# Side-chain swaps in a nanobody against a Nitrospira DUF4276 protein

The starting design is a 113-residue nanobody (VHH) that sits against a helix and neighbouring strands of its target, a DUF4276 family protein from an unclassified Nitrospira.

Target: MSYKAIYLLLEGDDDKRFADSVIVPRLEHTYQEVKIVKYAQMKNEKFVAYITSIRGMGAEYIILADIDGEPCVTRKKQRIVQTYKSAEIEKVIVVRREIESWYLAGLNAETCKKLKVTLGNDTEVIAKEHFDELIPRAFLNRTDFLVEILRCYAVSSALTKSKSFQYMCSRLGIV

Starting design: QVQLVESGGGLVQPGRSLRLSCAASGYTGIFLIMAWYRQAPGKQRELVASIFLNGYKDYADSVKGRFTISRDNGKNTVYLQMNSLKPEDTAVYYCNVDDEDYWGQGTQVTVSS

Folding the sequences together gives this model.
């Protein structure tokens, strides 16, 4: 039986926290190892070495990237592979718009009421500057809110409130 | 379970050389990254060198040009060639694989006249 590992190549701490709570547990049935690499603070050549080495060992990987003002998902994927020469475009998964939209997508109606958060049916329309306005007064800082969202997280809600999250789940065989 | 066994340390005079080796056993796969760290008394463990499966190498500034990291994937073994040793290189040297929080006993390197 072949050893089966997947590497989740994520930008930063908020992405890792999300993945540790929501993504990793749902991949442990398929993969013997799920590994996270944070790349935003890496030199490009080091991240290219990570990707090249992962490919050389025959492991699976994805690169998770925020859209960052690019006009579309396709353009963002092209930017990623232009920056990181060893990256394969089909391994890039784009978050619309920021990772916070995937956090918020996990709040169902019951949890929104409990936390006193007002959300629509599509969290991908929420820009970063508007996220801070959504933080309930009961939370002293942004991180405490994000952690509480993960404690209450409902994947079924996220599948309906974020198409990019739904795409990620489809690509990884989640749900 | 992976076992890490470091060897090759010792007491040497400044300017001399040592070659460290570390065998990883209890694992039949290939490690993405193999690395050497060191810890001097009263200091935190610091990265000395790392080597990726594709051959990319990274060195701490304090050892560049003096130390060379290499690996033998067939034996799951990592080496550190330490040339032009200085007293400030005195430390316990540990190997590491895939950035896991798992450590062996290390090997003592002491550089003193």
């Amino acid at each position: 039986m072949s050893y089966k590992a997947i590497y989740l190549l994520l930008e930063g701490d908020d992405d890792k926290r999300f993945a540790d709570s929501v993504i990793v547990p749902r991949l442990e049935h398929t993969y013997q190892e799920v590994k996270i690499v944070k790349y935003a603070q890496m030199k490009n050549e080091k991240f290219v070495a990570y990707i090249t080495s992962i490919r050389g060992m025959g492991a699976e990987y994805i690169i998770l990237a925020d859209i960052d003002g690019e006009p579309c998902v396709t353009r963002k994927k092209q930017r990623i592979v232009q920056t990181y020469k060893s990256a394969e475009i089909e391994k890039v998964i784009v978050v619309r718009r920021e990772i916070e939209s995937w956090y918020l997508a996990g709040l169902n109606a019951e949890t929104c009421k409990k936390l006193k958060v007002t959300l629509g049916n599509d969290t991908e329309v929420i820009a970063k500057e508007h996220f801070d306005e959504l933080i309930p007064r009961a939370f002293l800082n942004r991180t405490d809110f994000l952690v509480e969202i993960l404690r209450c997280y409902a994947v079924s809600s996220a599948l309906t409130k974020s198409k990019s999250f739904q795409y990620m789940c489809s690509r990884l065989g989640i749900v | 379970q992976v076992q890490l066994v470091e060897s090759g340390g010792g007491l040497v005079q400044p300017g001399r050389s040592l070659r460290l080796s570390c065998a990883a056993s209890g694992y039949t796969g290939i490690f993405l990254i193999m690395a050497w760290y060191r810890q001097a008394p009263g200091k935190q463990r610091e990265l000395v060198a790392s080597i990726f499966l594709n051959g990319y190498k990274d060195y701490a500034d304090s050892v560049k040009g003096r130390f060379t990291i290499s690996r033998d994937n067939g034996k799951n073994t990592v080496y550190l060639q330490m040339n032009s040793l200085k007293p400030e290189d005195t430390a316990v040297y540990y190997c590491n694989v895939d950035d896991e929080d798992y450590w062996g006993q290390g090997t003592q390197v002491t550089v003193s006249s």

Residues are numbered sequentially along each chain, not by an antibody scheme. In the binder's first binding loop, CDR1, Leu32 and Ile33 lie against target Tyr50. CDR2 follows the target helix from Glu45 to Met57. In CDR3, Asp99 hydrogen-bonds to target Tyr50, and Glu100 forms a salt bridge with target Lys35.

Every structure and outcome here is computed, and none is measured. Each round makes its swaps in the best design so far, the incumbent, and is judged against it.

## 1. Leu32 to His

Binder Leu32 nestles among target Tyr7, Tyr50, Ser53, Ile54 and Met57. What happens when it becomes histidine?

Result: The variant ranks far worse, and no reliable binding position emerges. A polar ring probably suits this largely hydrophobic patch poorly.

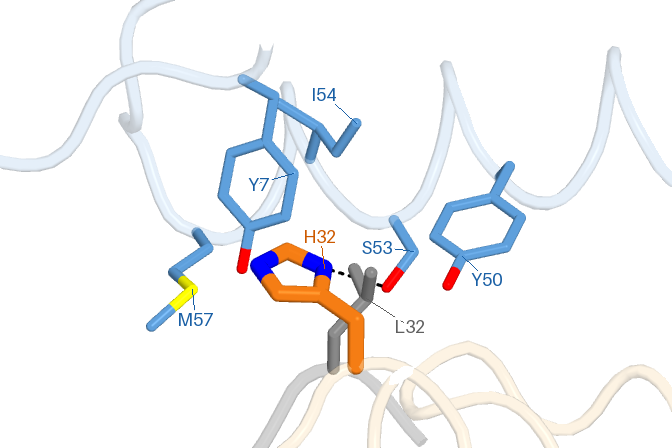
Leu32 to His, with the old side chain gray, the new one orange, and target Tyr7, Tyr50, Ser53, Ile54 and Met57 blue. Here and below, any dashes link polar atoms that lie close in one sampled model; the discussion ignores those that don't recur across predictions.

## 2. Phe52 to Tyr

In CDR2, Phe52 rests on target Lys46, Ala49 and Tyr50. How does tyrosine fare in its place?

Result: Predicted binding is far weaker, and the nanobody's placement becomes uncertain. Tyrosine adds only a hydroxyl, which may lack room or a hydrogen-bond partner against the helix.

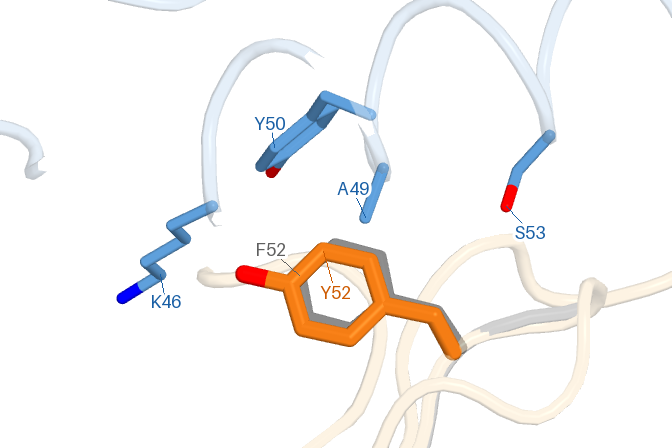
Phe52 to Tyr, beside target Lys46, Ala49, Tyr50 and Ser53.

## 3. Leu32 to Tyr

The patch beneath binder Leu32 includes the aromatic target residues Tyr7 and Tyr50. What does a swap to tyrosine do?

Result: It is predicted to be strongly deleterious. The modelled complex is too uncertain to show contacts, but a long, rigid ring may not fit where a compact, branched leucine does.

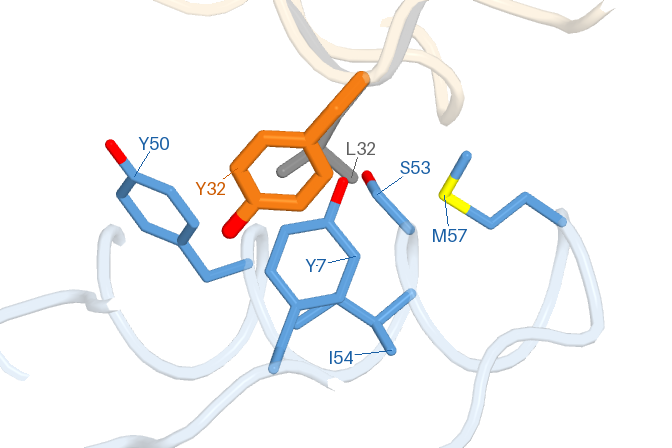
Leu32 to Tyr, superimposed on the earlier design's pose, with target Tyr7, Tyr50, Ser53, Ile54 and Met57.

## 4. Phe52 to Trp

What if tryptophan replaces binder Phe52 over target Lys46, Ala49 and Tyr50?

Result: This is a far poorer predicted binder, with no dependable docking arrangement. The double ring is plausibly too bulky to let CDR2 lie close to the helix.

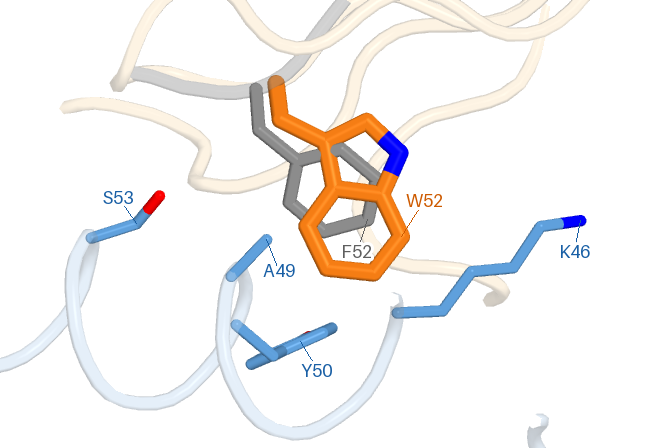
Phe52 to Trp, with target Lys46, Ala49, Tyr50 and Ser53.

## 5. Leu32 to Phe and Leu53 to Arg

Binder Leu32 occupies the hydrophobic patch, and binder Leu53 shares its contacts with target Ser53 and Met57. How do phenylalanine at 32 and arginine at 53 perform together?

Result: The pair ranks far worse, and the binder cannot be placed with confidence. Added bulk at 32, a charge beside target Met57, or both could be responsible; this round cannot separate them.

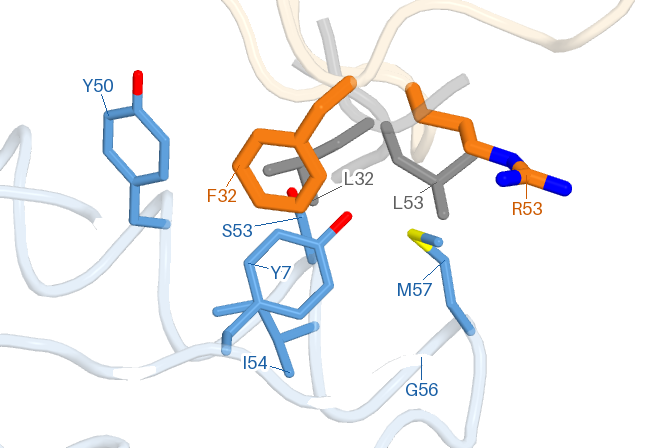
Leu32 to Phe and Leu53 to Arg, with target Tyr7, Tyr50, Ser53, Ile54, Gly56 and Met57.

## 6. Phe52 to His

Histidine offers a smaller ring than binder Phe52. How does it do against target Lys46, Ala49 and Tyr50?

Result: Predicted binding is much weaker, with no trustworthy pose. Excess size cannot explain this loss, so the position probably needs a nonpolar side chain as well as one that fits.

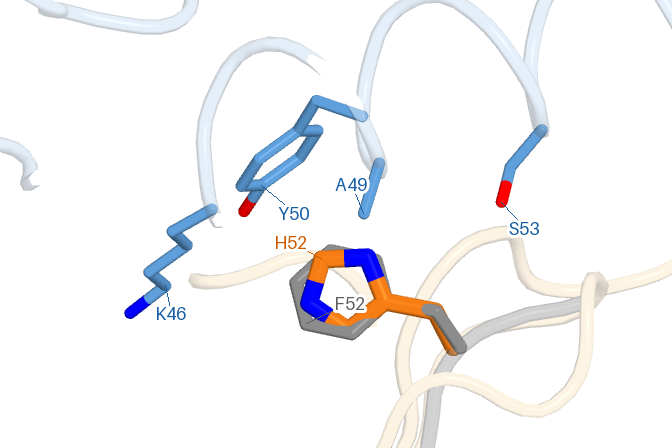
Phe52 to His, near target Lys46, Ala49, Tyr50 and Ser53.

## 7. Leu32 to Phe

What happens when binder Leu32, on the patch around target Tyr50 and Ile54, becomes phenylalanine with no accompanying swap?

Result: The design ranks far worse, so the starting design remains the incumbent. Its position on the target is unresolved. Since phenylalanine is hydrophobic too, shape is the likely problem. This swap could account for round 5 alone, leaving the arginine's effect unknown.

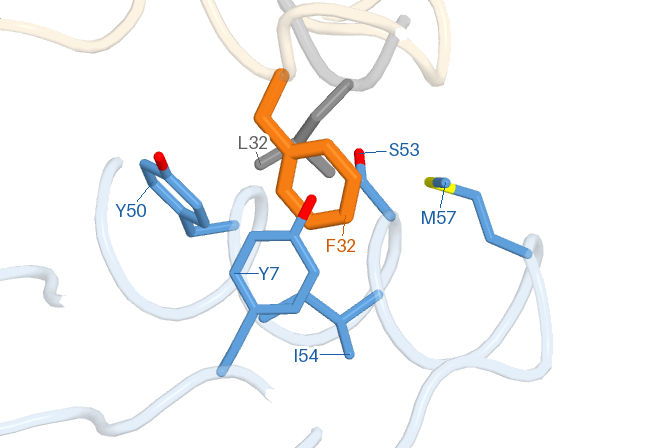
Leu32 to Phe, among target Tyr7, Tyr50, Ser53, Ile54 and Met57.

## 8. Leu53 to Tyr

Binder Leu53 leans on target Ser53 and Met57. What does tyrosine do here?

Result: The variant ranks better and becomes the incumbent. Tyr53 keeps those contacts and reaches target Gly56, whose lack of a side chain probably leaves a flat surface for the ring.

Elsewhere, binder Tyr27 now touches and hydrogen-bonds to target Glu33, and binder Ile30 meets target Met57. Binder Asp58 loses its salt bridge to target Lys46, and binder Asp99 its hydrogen bond to target Tyr50.

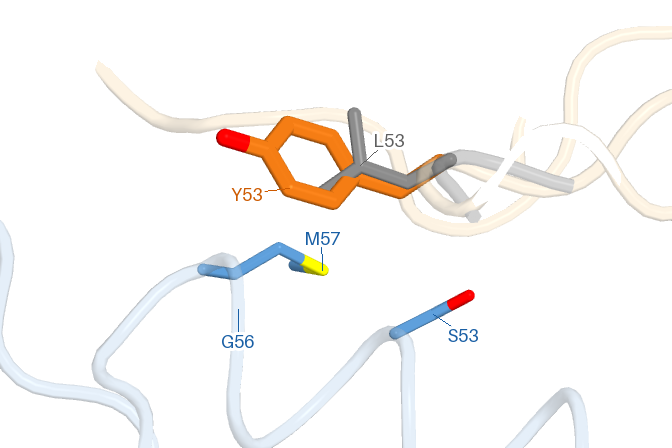
Leu53 to Tyr, with target Ser53, Gly56 and Met57.

## 9. Tyr53 to Ile

The incumbent's Tyr53 covers target Ser53, Gly56 and Met57. How does isoleucine compare?

Result: It gives a poorer predicted binder. Ile53 only grazes target Ser53 and Met57, while binder Asn54 loses its packing against target Thr52 and Ser53 and its backbone hydrogen bond to the latter. Binder Asp99 gains a salt bridge to target Lys46 and a hydrogen bond to target Tyr50, apparently too little to offset the looser fit of CDR2.

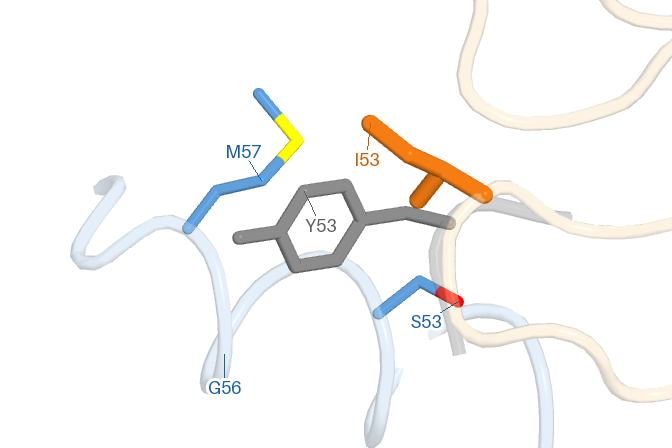
Tyr53 to Ile, beside target Ser53, Gly56 and Met57.

## 10. Tyr27 to Phe

In CDR1, Tyr27 lies against target Glu33 and hydrogen-bonds to it. What follows when a swap to phenylalanine removes its hydroxyl?

Result: The swap is predicted to be about neutral and is not kept. Phe27 rests on target Tyr3 instead. Either the Glu33 bond contributes little, or the new aromatic contact makes up for it.

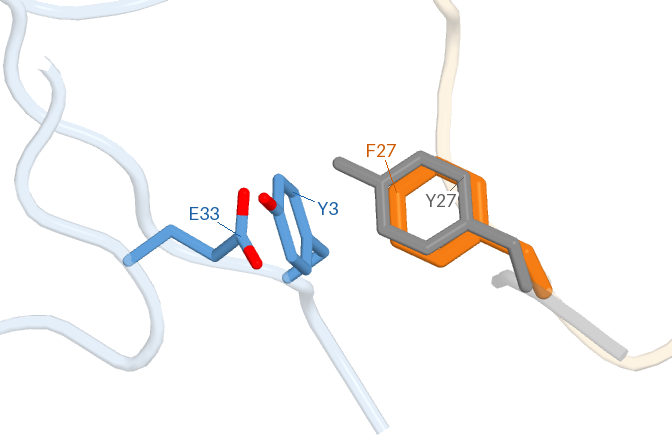
Tyr27 to Phe, with target Tyr3 and Glu33.

## 11. Tyr53 to Met

How does flexible methionine fare in place of binder Tyr53, over target Ser53, Gly56 and Met57?

Result: Predicted binding is far weaker. Met53 contacts target Ser53 and Met57 but misses Gly56. Binder Tyr27 and Ile30 lose their packing, and binder Asn54 its backbone hydrogen bond, although binder Asp99 regains its bond to target Tyr50. A flat ring may steady both CDR1 and CDR2 in a way the aliphatic side chains do not.

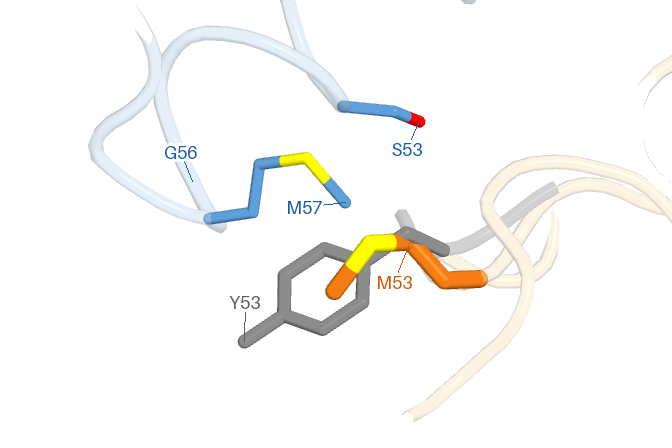
Tyr53 to Met, near target Ser53, Gly56 and Met57.

## 12. Gly29 to Tyr

Gly29 in CDR1 only brushes target Tyr3. What is the effect of a tyrosine there?

Result: The swap is predicted to be beneficial and joins Tyr53 in the incumbent. Tyr29 settles against target Tyr3, while binder Tyr27 gives up its contact and hydrogen bond with target Glu33. The ring probably buries surface that glycine leaves uncovered.

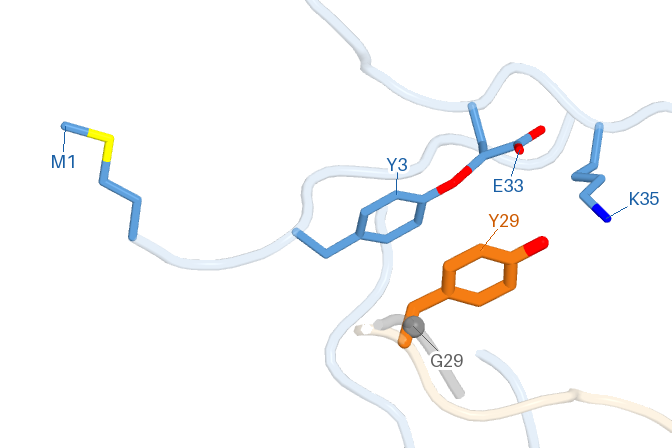
Gly29 to Tyr, with target Met1, Tyr3, Glu33 and Lys35.

## 13. Tyr56 to Met

Tyr56 in CDR2 lies across target Glu45, Lys46 and Ala49. What if it becomes methionine?

Result: The variant ranks far worse. Met56 still meets target Glu45 and Ala49 but not Lys46, and binder Asn54 loses contact with target Ala49. The broad ring may be needed to cover the lysine's hydrocarbon stem, though these modest changes only partly explain so large a drop.

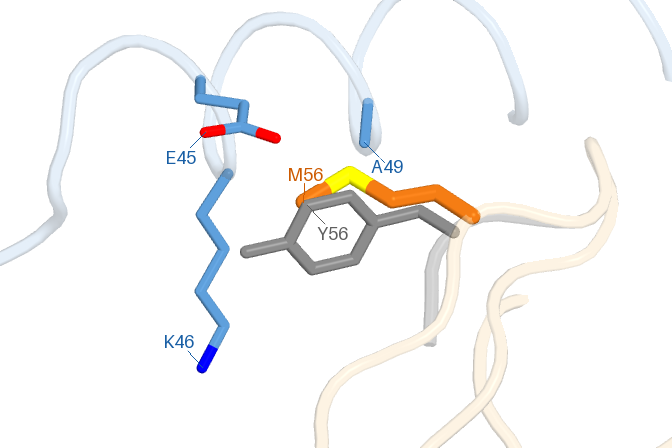
Tyr56 to Met, beside target Glu45, Lys46 and Ala49.

## 14. Phe52 to Leu and Asn54 to Ser

Binder Phe52 sits on target Lys46, Ala49 and Tyr50. Binder Asn54 touches target Ala49, Thr52 and Ser53, hydrogen-bonding to the last. How do leucine at 52 and serine at 54 fare together?

Result: They make a better predicted binder, and both enter the incumbent. Leu52 retains target Ala49 and Tyr50, while Ser54 contacts only target Ser53 and preserves the hydrogen bonds, including the backbone one. Binder Ile33 comes away from target Tyr50. Smaller side chains may let CDR2 seat more comfortably, but no new contact explains the gain, and neither swap can be credited alone.

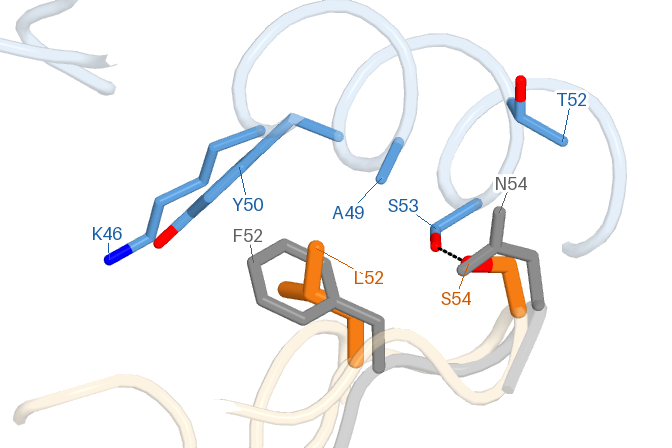
Phe52 to Leu and Asn54 to Ser, with target Lys46, Ala49, Tyr50, Thr52 and Ser53.

## 15. Leu32 to Phe

Binder Leu32 still contacts target Tyr7, Tyr50, Ser53, Ile54 and Met57. What does phenylalanine do now that the surrounding loops have changed?

Result: It ranks worse, so leucine stays. This time the binder holds a pose, with Phe32 touching the same residues. Binder Ser54 gains contact with target Thr52, but a salt bridge the incumbent makes from Asp98 to target Lys35 is lost. The ring seems to fit only by shifting other parts of the interface.

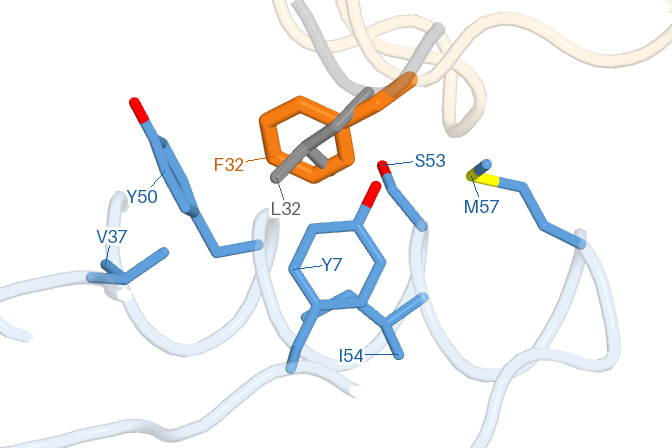
Leu32 to Phe, among target Tyr7, Val37, Tyr50, Ser53, Ile54 and Met57.

## 16. Phe31 to Asn

Phe31 in CDR1 makes glancing contact with target Met57. What comes of swapping it for small, polar asparagine?

Result: Predicted binding is about unchanged, and the incumbent stands. Asn31 likewise skims target Met57, and binder Ile30 loses its packing there. Position 31 probably lies too far to the edge for this difference in chemistry to matter much.

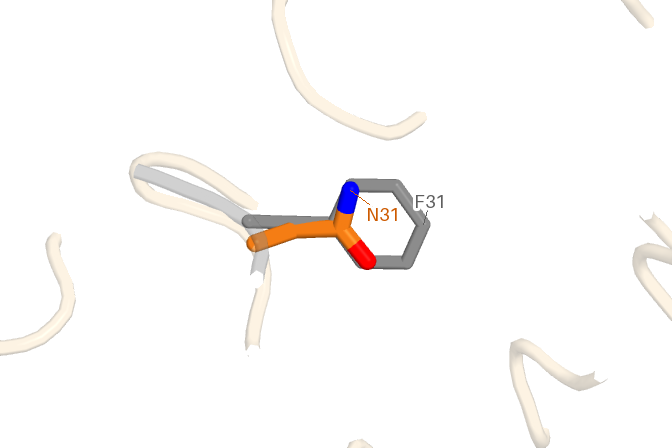
Phe31 to Asn, with no target residue near enough to be drawn.

## The final design

The best design is the incumbent from round 14, which ranks far better than the start and has a confidently predicted interface. It carries Gly29 to Tyr, Phe52 to Leu, Leu53 to Tyr and Asn54 to Ser.

Final design: QVQLVESGGGLVQPGRSLRLSCAASGYTYIFLIMAWYRQAPGKQRELVASILYSGYKDYADSVKGRFTISRDNGKNTVYLQMNSLKPEDTAVYYCNVDDEDYWGQGTQVTVSS

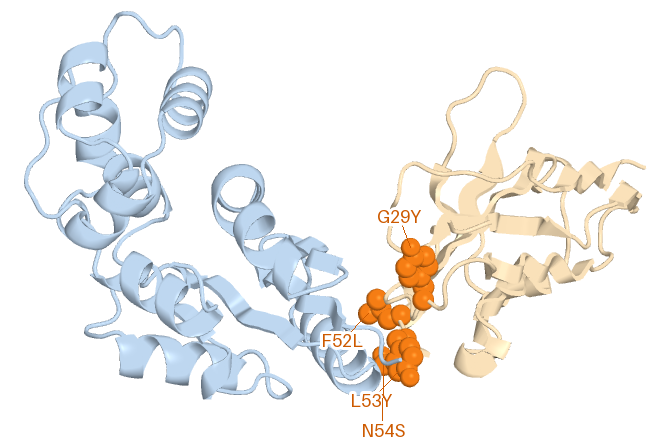
The whole final complex, with the target pale blue, the binder pale orange and side chains that differ from the start as orange spheres.

## What does this target want from a binder?

The predictions favor compact, nonpolar side chains at the centre: binder Leu32 in the patch around target Tyr7, Tyr50 and Ile54, and binder Leu52 against target Ala49 and Tyr50. Leu52 is supported only together with Ser54, which maintains the hydrogen bonds to target Ser53.

Around that centre, they favor tyrosines: binder Tyr53 over target Ser53, Gly56 and Met57, binder Tyr56 across target Glu45, Lys46 and Ala49, and binder Tyr29 against target Tyr3. In the final model, binder Ile30 also touches target Met57, and binder Asp58 and Asp98 form salt bridges with target Lys46 and Lys35 respectively, though no swap tests these directly. Binder positions 27 and 31 tolerate the swaps tried.

The choices to avoid in the binder, by these predictions, are rings at 32, polar or larger rings at 52, isoleucine or methionine at 53, and methionine at 56.